# A nanobody interface with a carboxymuconolactone decarboxylase family protein

## The starting interface

The starting design is a 118-residue nanobody (VHH) modelled against a carboxymuconolactone decarboxylase family protein from Ignavibacteria bacterium. All structures and binding outcomes described here are computed predictions, not measurements.

Target sequence: MNFKHNTAEIKGISRLASAIASDDLIKVRHEIENCITTVNLEMIYEAILQSYLFCGFPAVIETLRIFNELSGGYFKEKEKFDPDNFEARGIKNCRSIYKSNFDKLISNMERFSPDIKQWMIIEGYGKVMGRSGLNLLEREFVNVAVLSTRYYENQLYSHLKGCINNGAGKEEIEEVLYSLKGIAKARNIEQACELLHSFKPK

Starting binder sequence: QVQLQESGGGLVQPGGSLRLSCIASGRTSGLYVTGWFRQVPGKERTFVSGISLSSDEEYYVNSVKGRFTISRDRAKNTVYLQMNSLKPEDTAVYYCAARERNAAFKYWGQGTQVTVSS

The two are predicted to dock like this:
Amino acid sequence: MNFKHNTAEIKGISRLASAIASDDLIKVRHEIENCITTVNLEMIYEAILQSYLFCGFPAVIETLRIFNELSGGYFKEKEKFDPDNFEARGIKNCRSIYKSNFDKLISNMERFSPDIKQWMIIEGYGKVMGRSGLNLLEREFVNVAVLSTRYYENQLYSHLKGCINNGAGKEEIEEVLYSLKGIAKARNIEQACELLHSFKPK
Amino acid sequence: QVQLQESGGGLVQPGGSLRLSCIASGRTSGLYVTGWFRQVPGKERTFVSGISLSSDEEYYVNSVKGRFTISRDRAKNTVYLQMNSLKPEDTAVYYCAARERNAAFKYWGQGTQVTVSS
Repeated sequence: MNFKHNTAEIKGISRLASAIASDDLIKVRHEIENCITTVNLEMIYEAILQSYLFCGFPAVIETLRIFNELSGGYFKEKEKFDPDNFEARGIKNCRSIYKSNFDKLISNMERFSPDIKQWMIIEGYGKVMGRSGLNLLEREFVNVAVLSTRYYENQLYSHLKGCINNGAGKEEIEEVLYSLKGIAKARNIEQACELLHSFKPK
Repeated sequence: QVQLQESGGGLVQPGGSLRLSCIASGRTSGLYVTGWFRQVPGKERTFVSGISLSSDEEYYVNSVKGRFTISRDRAKNTVYLQMNSLKPEDTAVYYCAARERNAAFKYWGQGTQVTVSS
């Protein structure tokens, strides 16, 4: 099974991640209101936390404030925090996303900045994307939603590929992209779909 | 299995008051939050207020803060929503709802109509 949760729940957290990325707390509030009656609260919590990788602490803190209010004080028991494991976990997750492109990614990042390469692996793919509550494919949909909203084509390309490499079909990805209508700009959604359809068969 | 039963809705003039009650029965020991949503015809249900059944912490949306008060009677398994200074925009069907610790709000009453009009 490629999804731990159903497609409607994935659309819900994807729309929420897009709202966070739009920097519009009215949209964030609306999407949380929709989610708290239809989506497992742990999924909502994990999607909000992961969004800080792209949106920063202020956006996520304000989103958590709204989520705390609307959920009646949801709290996830603290996951074991094991920094010594983050690098190994990060390499594993990053390889699953990039597959044959992993070595090229690492080489390019090392050339640009050894520091950003290390942080991406340890913090991004290890600390955050290795958390429980969402599997790696579901976490890629959160990333795709954010990157479709704050449109960075190169990173979006990589994470769309990451969805495919982790077992999503183009039709499933496209359905999630269209679910961002009304939150992400229509032009961004169209461009993301065009990018997705440019992928060649393996 | 949990059943929720609301009461206390009605017609009031602007500035008036109502008290809603929600009685929970069945396997209530798993409930973590009980609260109130409201729905205007043609729109989705929206959260109004909730109370933690473990800490008694109260939660309110901004539009009702200072006007609505949530409380509970542990012995009666009942949650109350005291609604004061009612406005026409408070007109809605009010639903009692409850959730377990990690789940969405999945237990619902049948709803009670609140109408605020001159």

Numbering is sequential along each chain and follows no antibody scheme. The binder sits across two target stretches, E33 to L41 and N68 to Y74. In CDR3, R99 lies against target L41 and hydrogen bonds to the backbone of target S71. Binder N102 and F105 make backbone-to-backbone hydrogen bonds with target L41 and I36, respectively, and N102 also bonds to target Y74. Binder V33 and Y59 cover the target loop around G72, while framework residues F37, T46, F47 and W108 rest on the adjoining helices.

Each mutant is built on and compared with the template, the best design up to that point.

## Position 104 and the edges of the interface

Once A to P at position 104 is introduced, the nanobody is predicted to become a tighter binder. Alanine meets only target T37, whereas proline lies along T37, T38 and V39, and binder R99 gains a hydrogen bond to the backbone of target G73. The proline ring may both fit this surface and restrain CDR3 in a suitable shape. This mutant becomes the template.

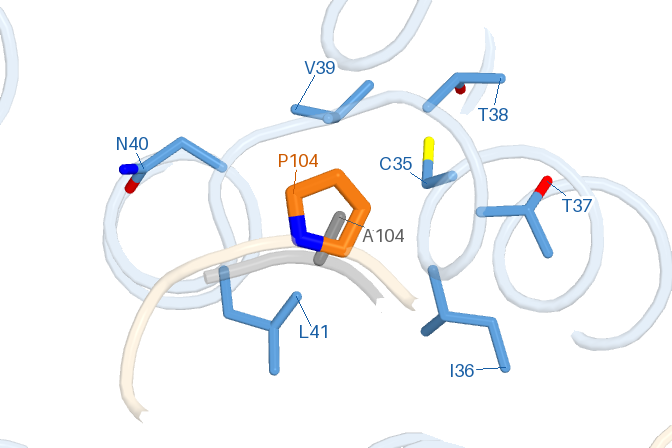
A to P at position 104 beside target T37, T38 and V39, with the old side chain gray, the new one orange and target residues blue. These views use one predicted model apiece and draw its polar contacts as dashes; the text goes by what most predictions agree on, which may be fewer bonds.

In silico, Y to F at position 32 with P to A at position 104 should lower affinity for the target. In CDR1, Y32 only grazes target G73 and F75, and F32 makes no lasting contact. Alanine here retains proline's contacts with target T37, T38 and V39, so the contacts do not readily explain the decline. Neither replacement is kept.

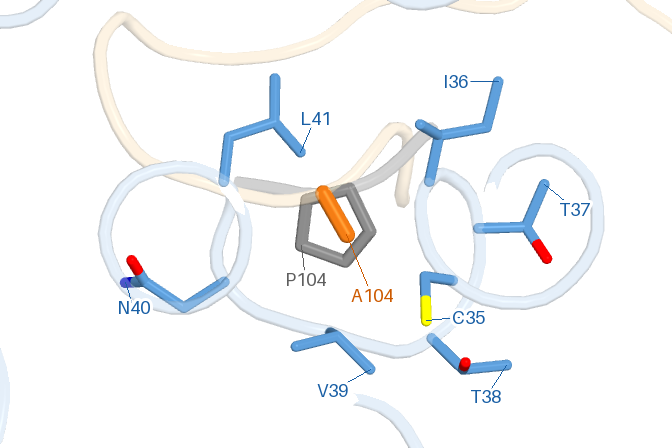
P to A at position 104 beside target T37, T38 and V39.

The form with Y to H at position 32 and A to G at position 103 is expected to grip the target more tightly. H32 gives up tyrosine's marginal contacts, G103 brushes target L41 as alanine does, and binder R99 loses its bond to target G73. None of this accounts for the gain. Glycine might ease the turn before P104, but neither replacement can be credited alone. Both enter the template.

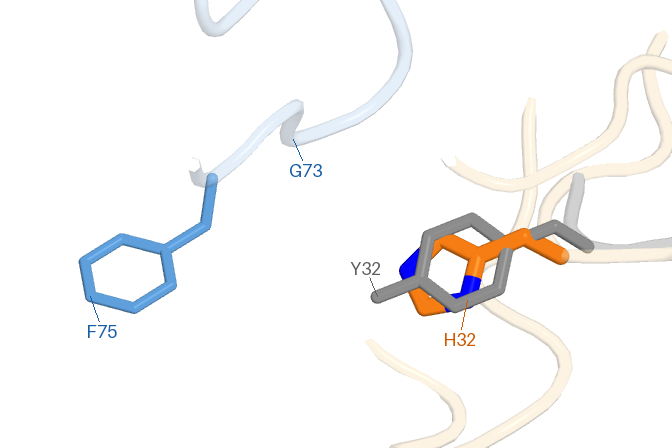
Y to H at position 32 near target G73 and F75.

Combining D to G at position 56 with P to A at position 104 is computed to be unfavorable for binding. Position 56, in CDR2, has no stable target contact with either residue. Alanine loses target V39, although binder N102 gains packing against target Y74. The template is unchanged.

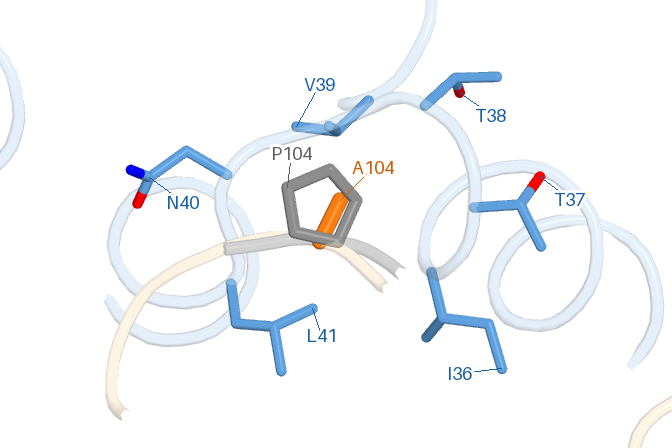
P to A at position 104 along target I36 to L41.

## CDR3 and CDR1 across the two target stretches

The binder with R to Y at position 99 is predicted to bind far less avidly than the template. Arginine lies against target L41 and Y74 while bonding to the backbone of target S71, whereas the mutant cannot be placed reliably on the target. A rigid ring probably cannot reproduce the reach of a long, flexible chain tipped with hydrogen bond donors. R99 stays.

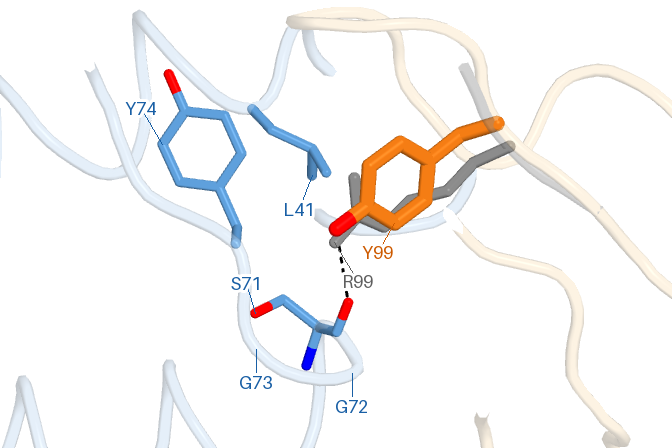
R to Y at position 99 among target L41, S71 and Y74.

The variant with V to N at position 33 and G to I at position 103 is expected to lose much of its affinity. In CDR1, valine's packing against target G72 gives way to a hydrogen bond with that residue's backbone, while position 103 still only skims target L41. Burying a polar amide may be costly, or branched isoleucine may strain the CDR3 turn. The two effects cannot be separated, and the pair is discarded.

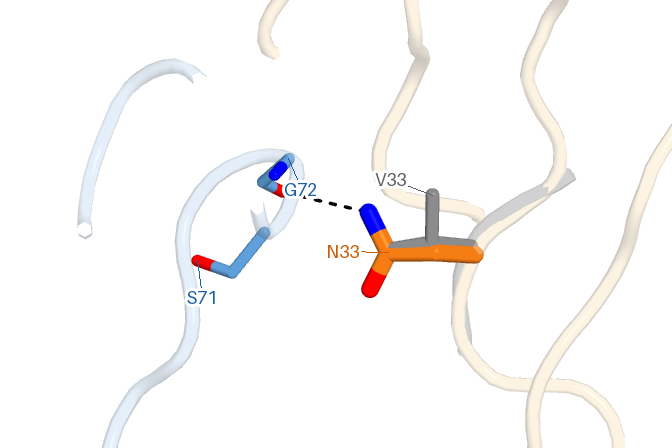
V to N at position 33 beside target S71 and G72.

Once R to G at position 99 is introduced, the nanobody becomes a much weaker binder in the prediction. Glycine has no side chain to reach target L41, S71 or Y74, and no dependable binding mode emerges. Since a large ring and an absent side chain both fare poorly, arginine's own interactions appear to matter, and it is retained.

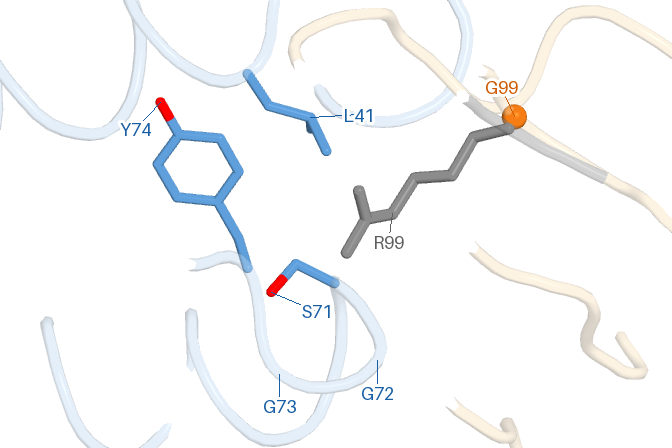
R to G at position 99 near target L41, S71 and Y74.

In silico, P to V at position 104 should sharply lower affinity. Proline lines target T37, T38 and V39, but the valine complex is too uncertain for contacts to be assigned. Valine is nonpolar and similar in size, which suggests that the ring's shape or backbone restraint matters more than hydrophobic bulk. The template keeps proline.

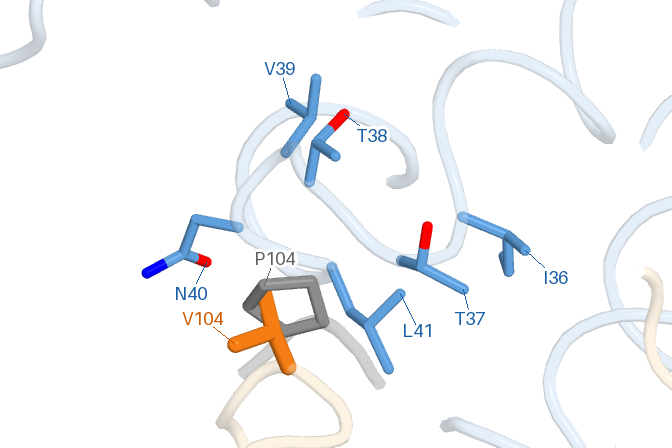
P to V at position 104 beside target T37, T38 and V39.

The form with F to D at position 105 is modelled to grip the target far less tightly. Phenylalanine rests against target I36 and S71 and pairs its backbone with that of I36, while the mutant finds no convincing placement. A short, charged side chain is probably ill suited to a site that accommodates an aromatic ring. The replacement is dropped.

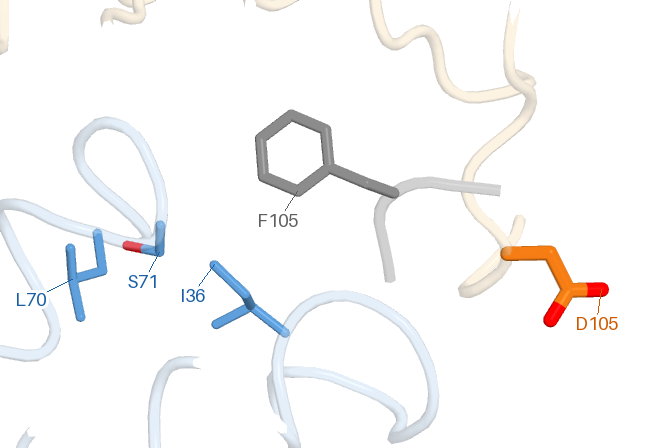
F to D at position 105, laid onto the template's pose, with target I36, L70 and S71.

Pairing R to D at position 99 with F to P at position 105 is predicted to be strongly unfavorable for binding. In the template these residues engage target I36, L41, S71 and Y74, but the mutant's orientation is unresolved. Aspartate lacks arginine's reach, and proline lacks both an aromatic ring and a backbone NH, so either could contribute. Neither is carried forward.

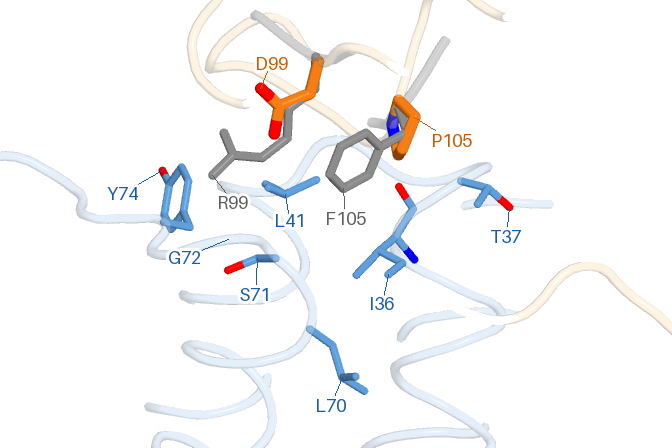
R to D at position 99 and F to P at position 105, laid onto the template's pose, with target I36, L41, S71 and Y74.

## CDR2 position 59 and the end of CDR3

The binder with Y to F at position 59 and F to E at position 105 is expected to bind much less avidly than the template. Y59 covers target G72 and G73, and F105 meets target I36 and S71, but the mutant yields no trustworthy complex for comparison. Placing a carboxylate at 105 is the likelier cause, given the aspartate result, although it is not isolated here. The template stands.

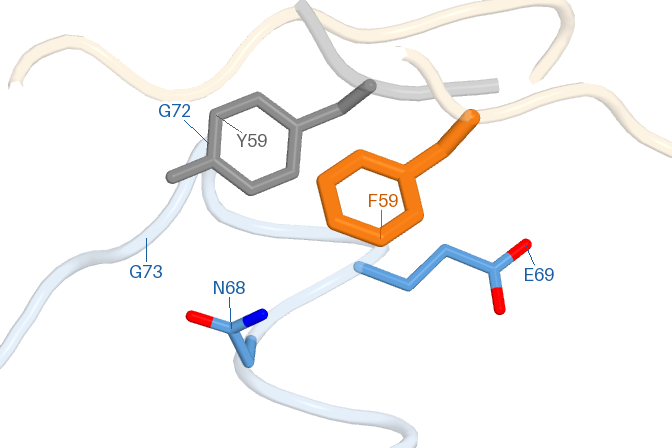
Y to F at position 59 near target N68, E69, G72 and G73.

The variant with only P to A at position 104 is predicted to lose affinity. Alanine holds target T37 and T38 but no longer reaches V39. This isolates a cost that plausibly contributes to both earlier double mutants containing A104. Because one of those keeps the V39 contact, loop restraint may matter alongside packing. P104 remains.

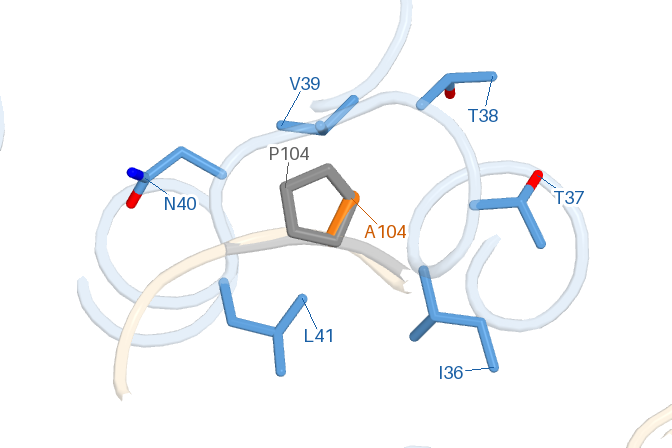
P to A at position 104 facing target T37, T38 and V39.

Once Y to I at position 59 is introduced, the nanobody is computed to become a far weaker binder. Isoleucine keeps target G72 but exchanges G73 for E69, and binder N102 loses its hydrogen bond to target Y74. Glycines leave the target backbone exposed, and a flat ring probably covers it better than a branched chain does. The mutant is set aside.

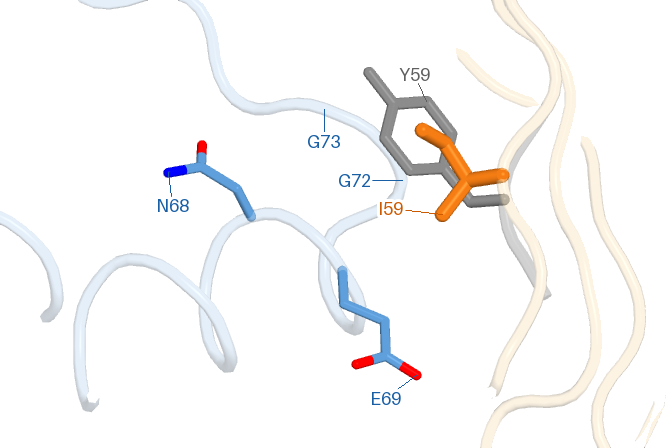
Y to I at position 59 beside target E69, G72 and G73.

In silico, Y to F at position 59 with F to Y at position 105 should raise affinity. F59 retains target G72 and G73 and adds N68. Y105 preserves phenylalanine's contacts and adds hydrogen bonds to the backbone of target L70 and S71, presumably through its hydroxyl. Binder F47 also gains a backbone hydrogen bond to target E33. Both sites stay aromatic while extending their contacts, although their separate contributions are unknown. This mutant becomes the template.

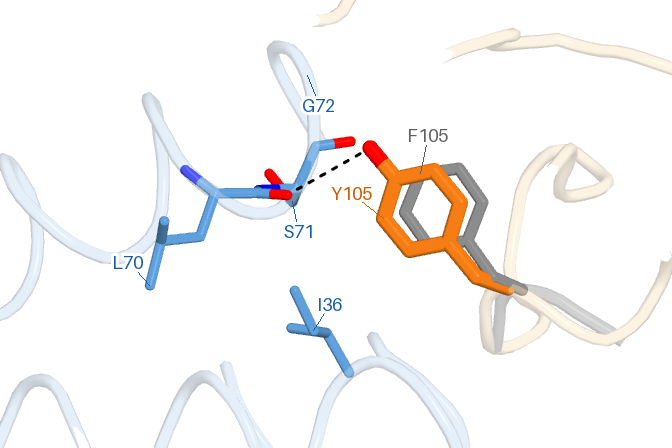
F to Y at position 105 among target I36, L70 and S71.

## Position 99 with other CDR2 and CDR3 sites

The form with R to I at position 99 and N to T at position 102 is predicted to grip the target much less tightly. Isoleucine touches target L41 and S71 without arginine's hydrogen bond. Threonine keeps the backbone pairing with target L41, but rests against target Y74 instead of bonding to it. Binder Y105 also loses its bond and packing with target S71, suggesting that these polar contacts support one another. Neither replacement is adopted.

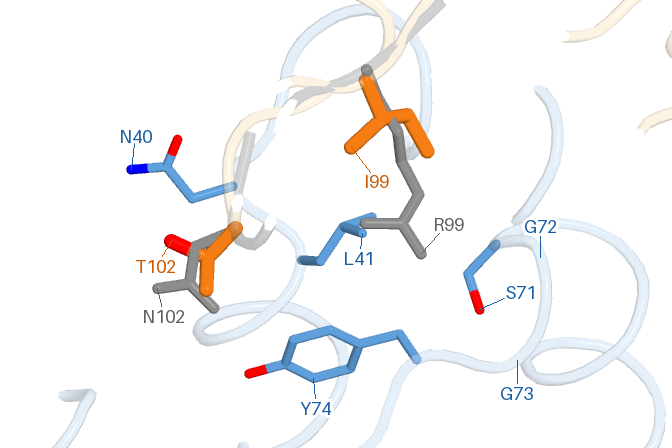
R to I at position 99 and N to T at position 102 near target L41, S71 and Y74.

Together, F to H at position 59 and R to S at position 99 are modelled as highly unfavorable for binding. The template's ring covers target N68, G72 and G73, and its arginine spans target L41 and S71, whereas the mutant has no well-defined position. Serine is probably too short for that span, and the effect of the more polar histidine ring is unclear. The template is retained.

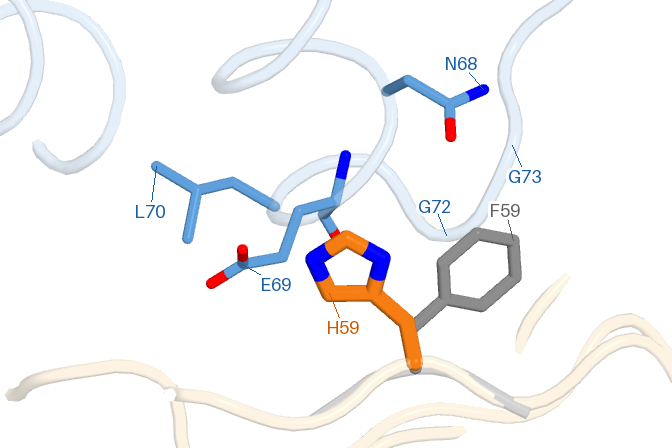
F to H at position 59, laid onto the template's pose, with target N68, G72 and G73.

The binder with F to Y at position 59 and R to K at position 99 is expected to bind far less avidly than the template. Its placement is too doubtful to show whether the contacts at either site survive. Tyrosine at 59 is tolerated in earlier templates, so suspicion falls on lysine, which keeps the positive charge but lacks arginine's flat guanidinium group. Both replacements are rejected.

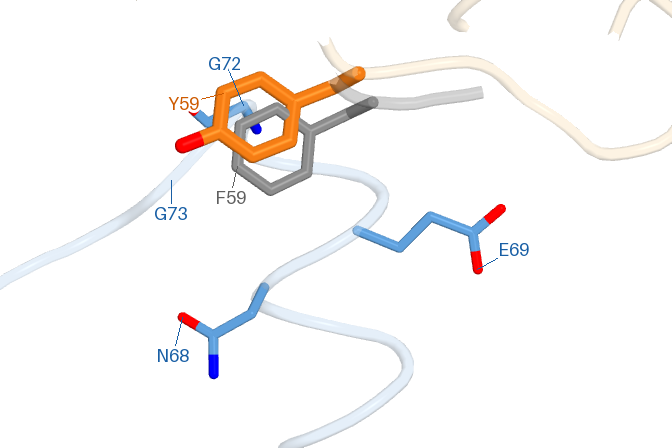
F to Y at position 59 beside target N68, G72 and G73.

The variant with S to R at position 52 and R to G at position 99 is predicted to lose a great deal of affinity. In CDR2, S52 scarcely reaches target G72, whereas R52 bonds to the backbone of target G73 and lies against target F75. However, G99 makes no persistent contact, binder V33 leaves target G72, and binder N102 and Y105 lose their bonds to target Y74 and S71, respectively. An arginine at 52 apparently cannot make up for the one removed, and the template is unchanged.

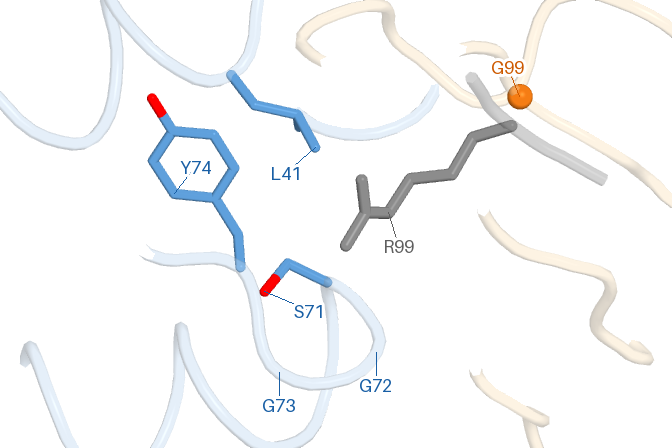
R to G at position 99 beside target L41 and S71 to Y74.

## The whole interface

The best design carries Y to H at position 32, Y to F at position 59, A to G at position 103, A to P at position 104 and F to Y at position 105. Its predicted binding is far better than that of the starting design, and its interface is modelled with confidence.

Final binder sequence: QVQLQESGGGLVQPGGSLRLSCIASGRTSGLHVTGWFRQVPGKERTFVSGISLSSDEEFYVNSVKGRFTISRDRAKNTVYLQMNSLKPEDTAVYYCAARERNGPYKYWGQGTQVTVSS

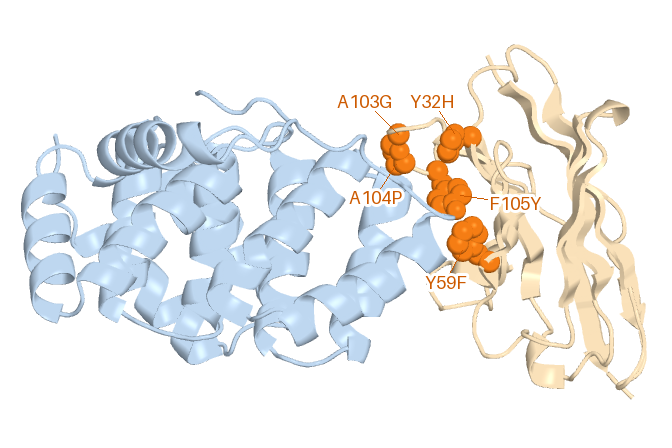
The final complex, with the target pale blue, the binder pale orange and side chains that differ from the start as orange spheres.

The predictions favor a binder that meets this target's exposed backbone with hydrogen bonds and closely fitting rings. CDR3 carries much of the interface, with arginine at 99 spanning target L41 and S71, proline at 104 along target T37 to V39, and an aromatic residue at 105 against target I36 and S71. Binder N102 bonds to target L41 and Y74, while V33 and an aromatic residue at 59 cover the loop around target G72, with the framework resting on the nearby helices. F59 with Y105, and H32 with G103, are supported only as pairs.

The predictions argue against replacing R99, using alanine or valine at 104, placing an acidic residue at 105, or exchanging the ring at 59 for isoleucine. They also disfavor N33 combined with I103, and new peripheral contacts gained at the expense of the hydrogen bonds around target S71 and Y74.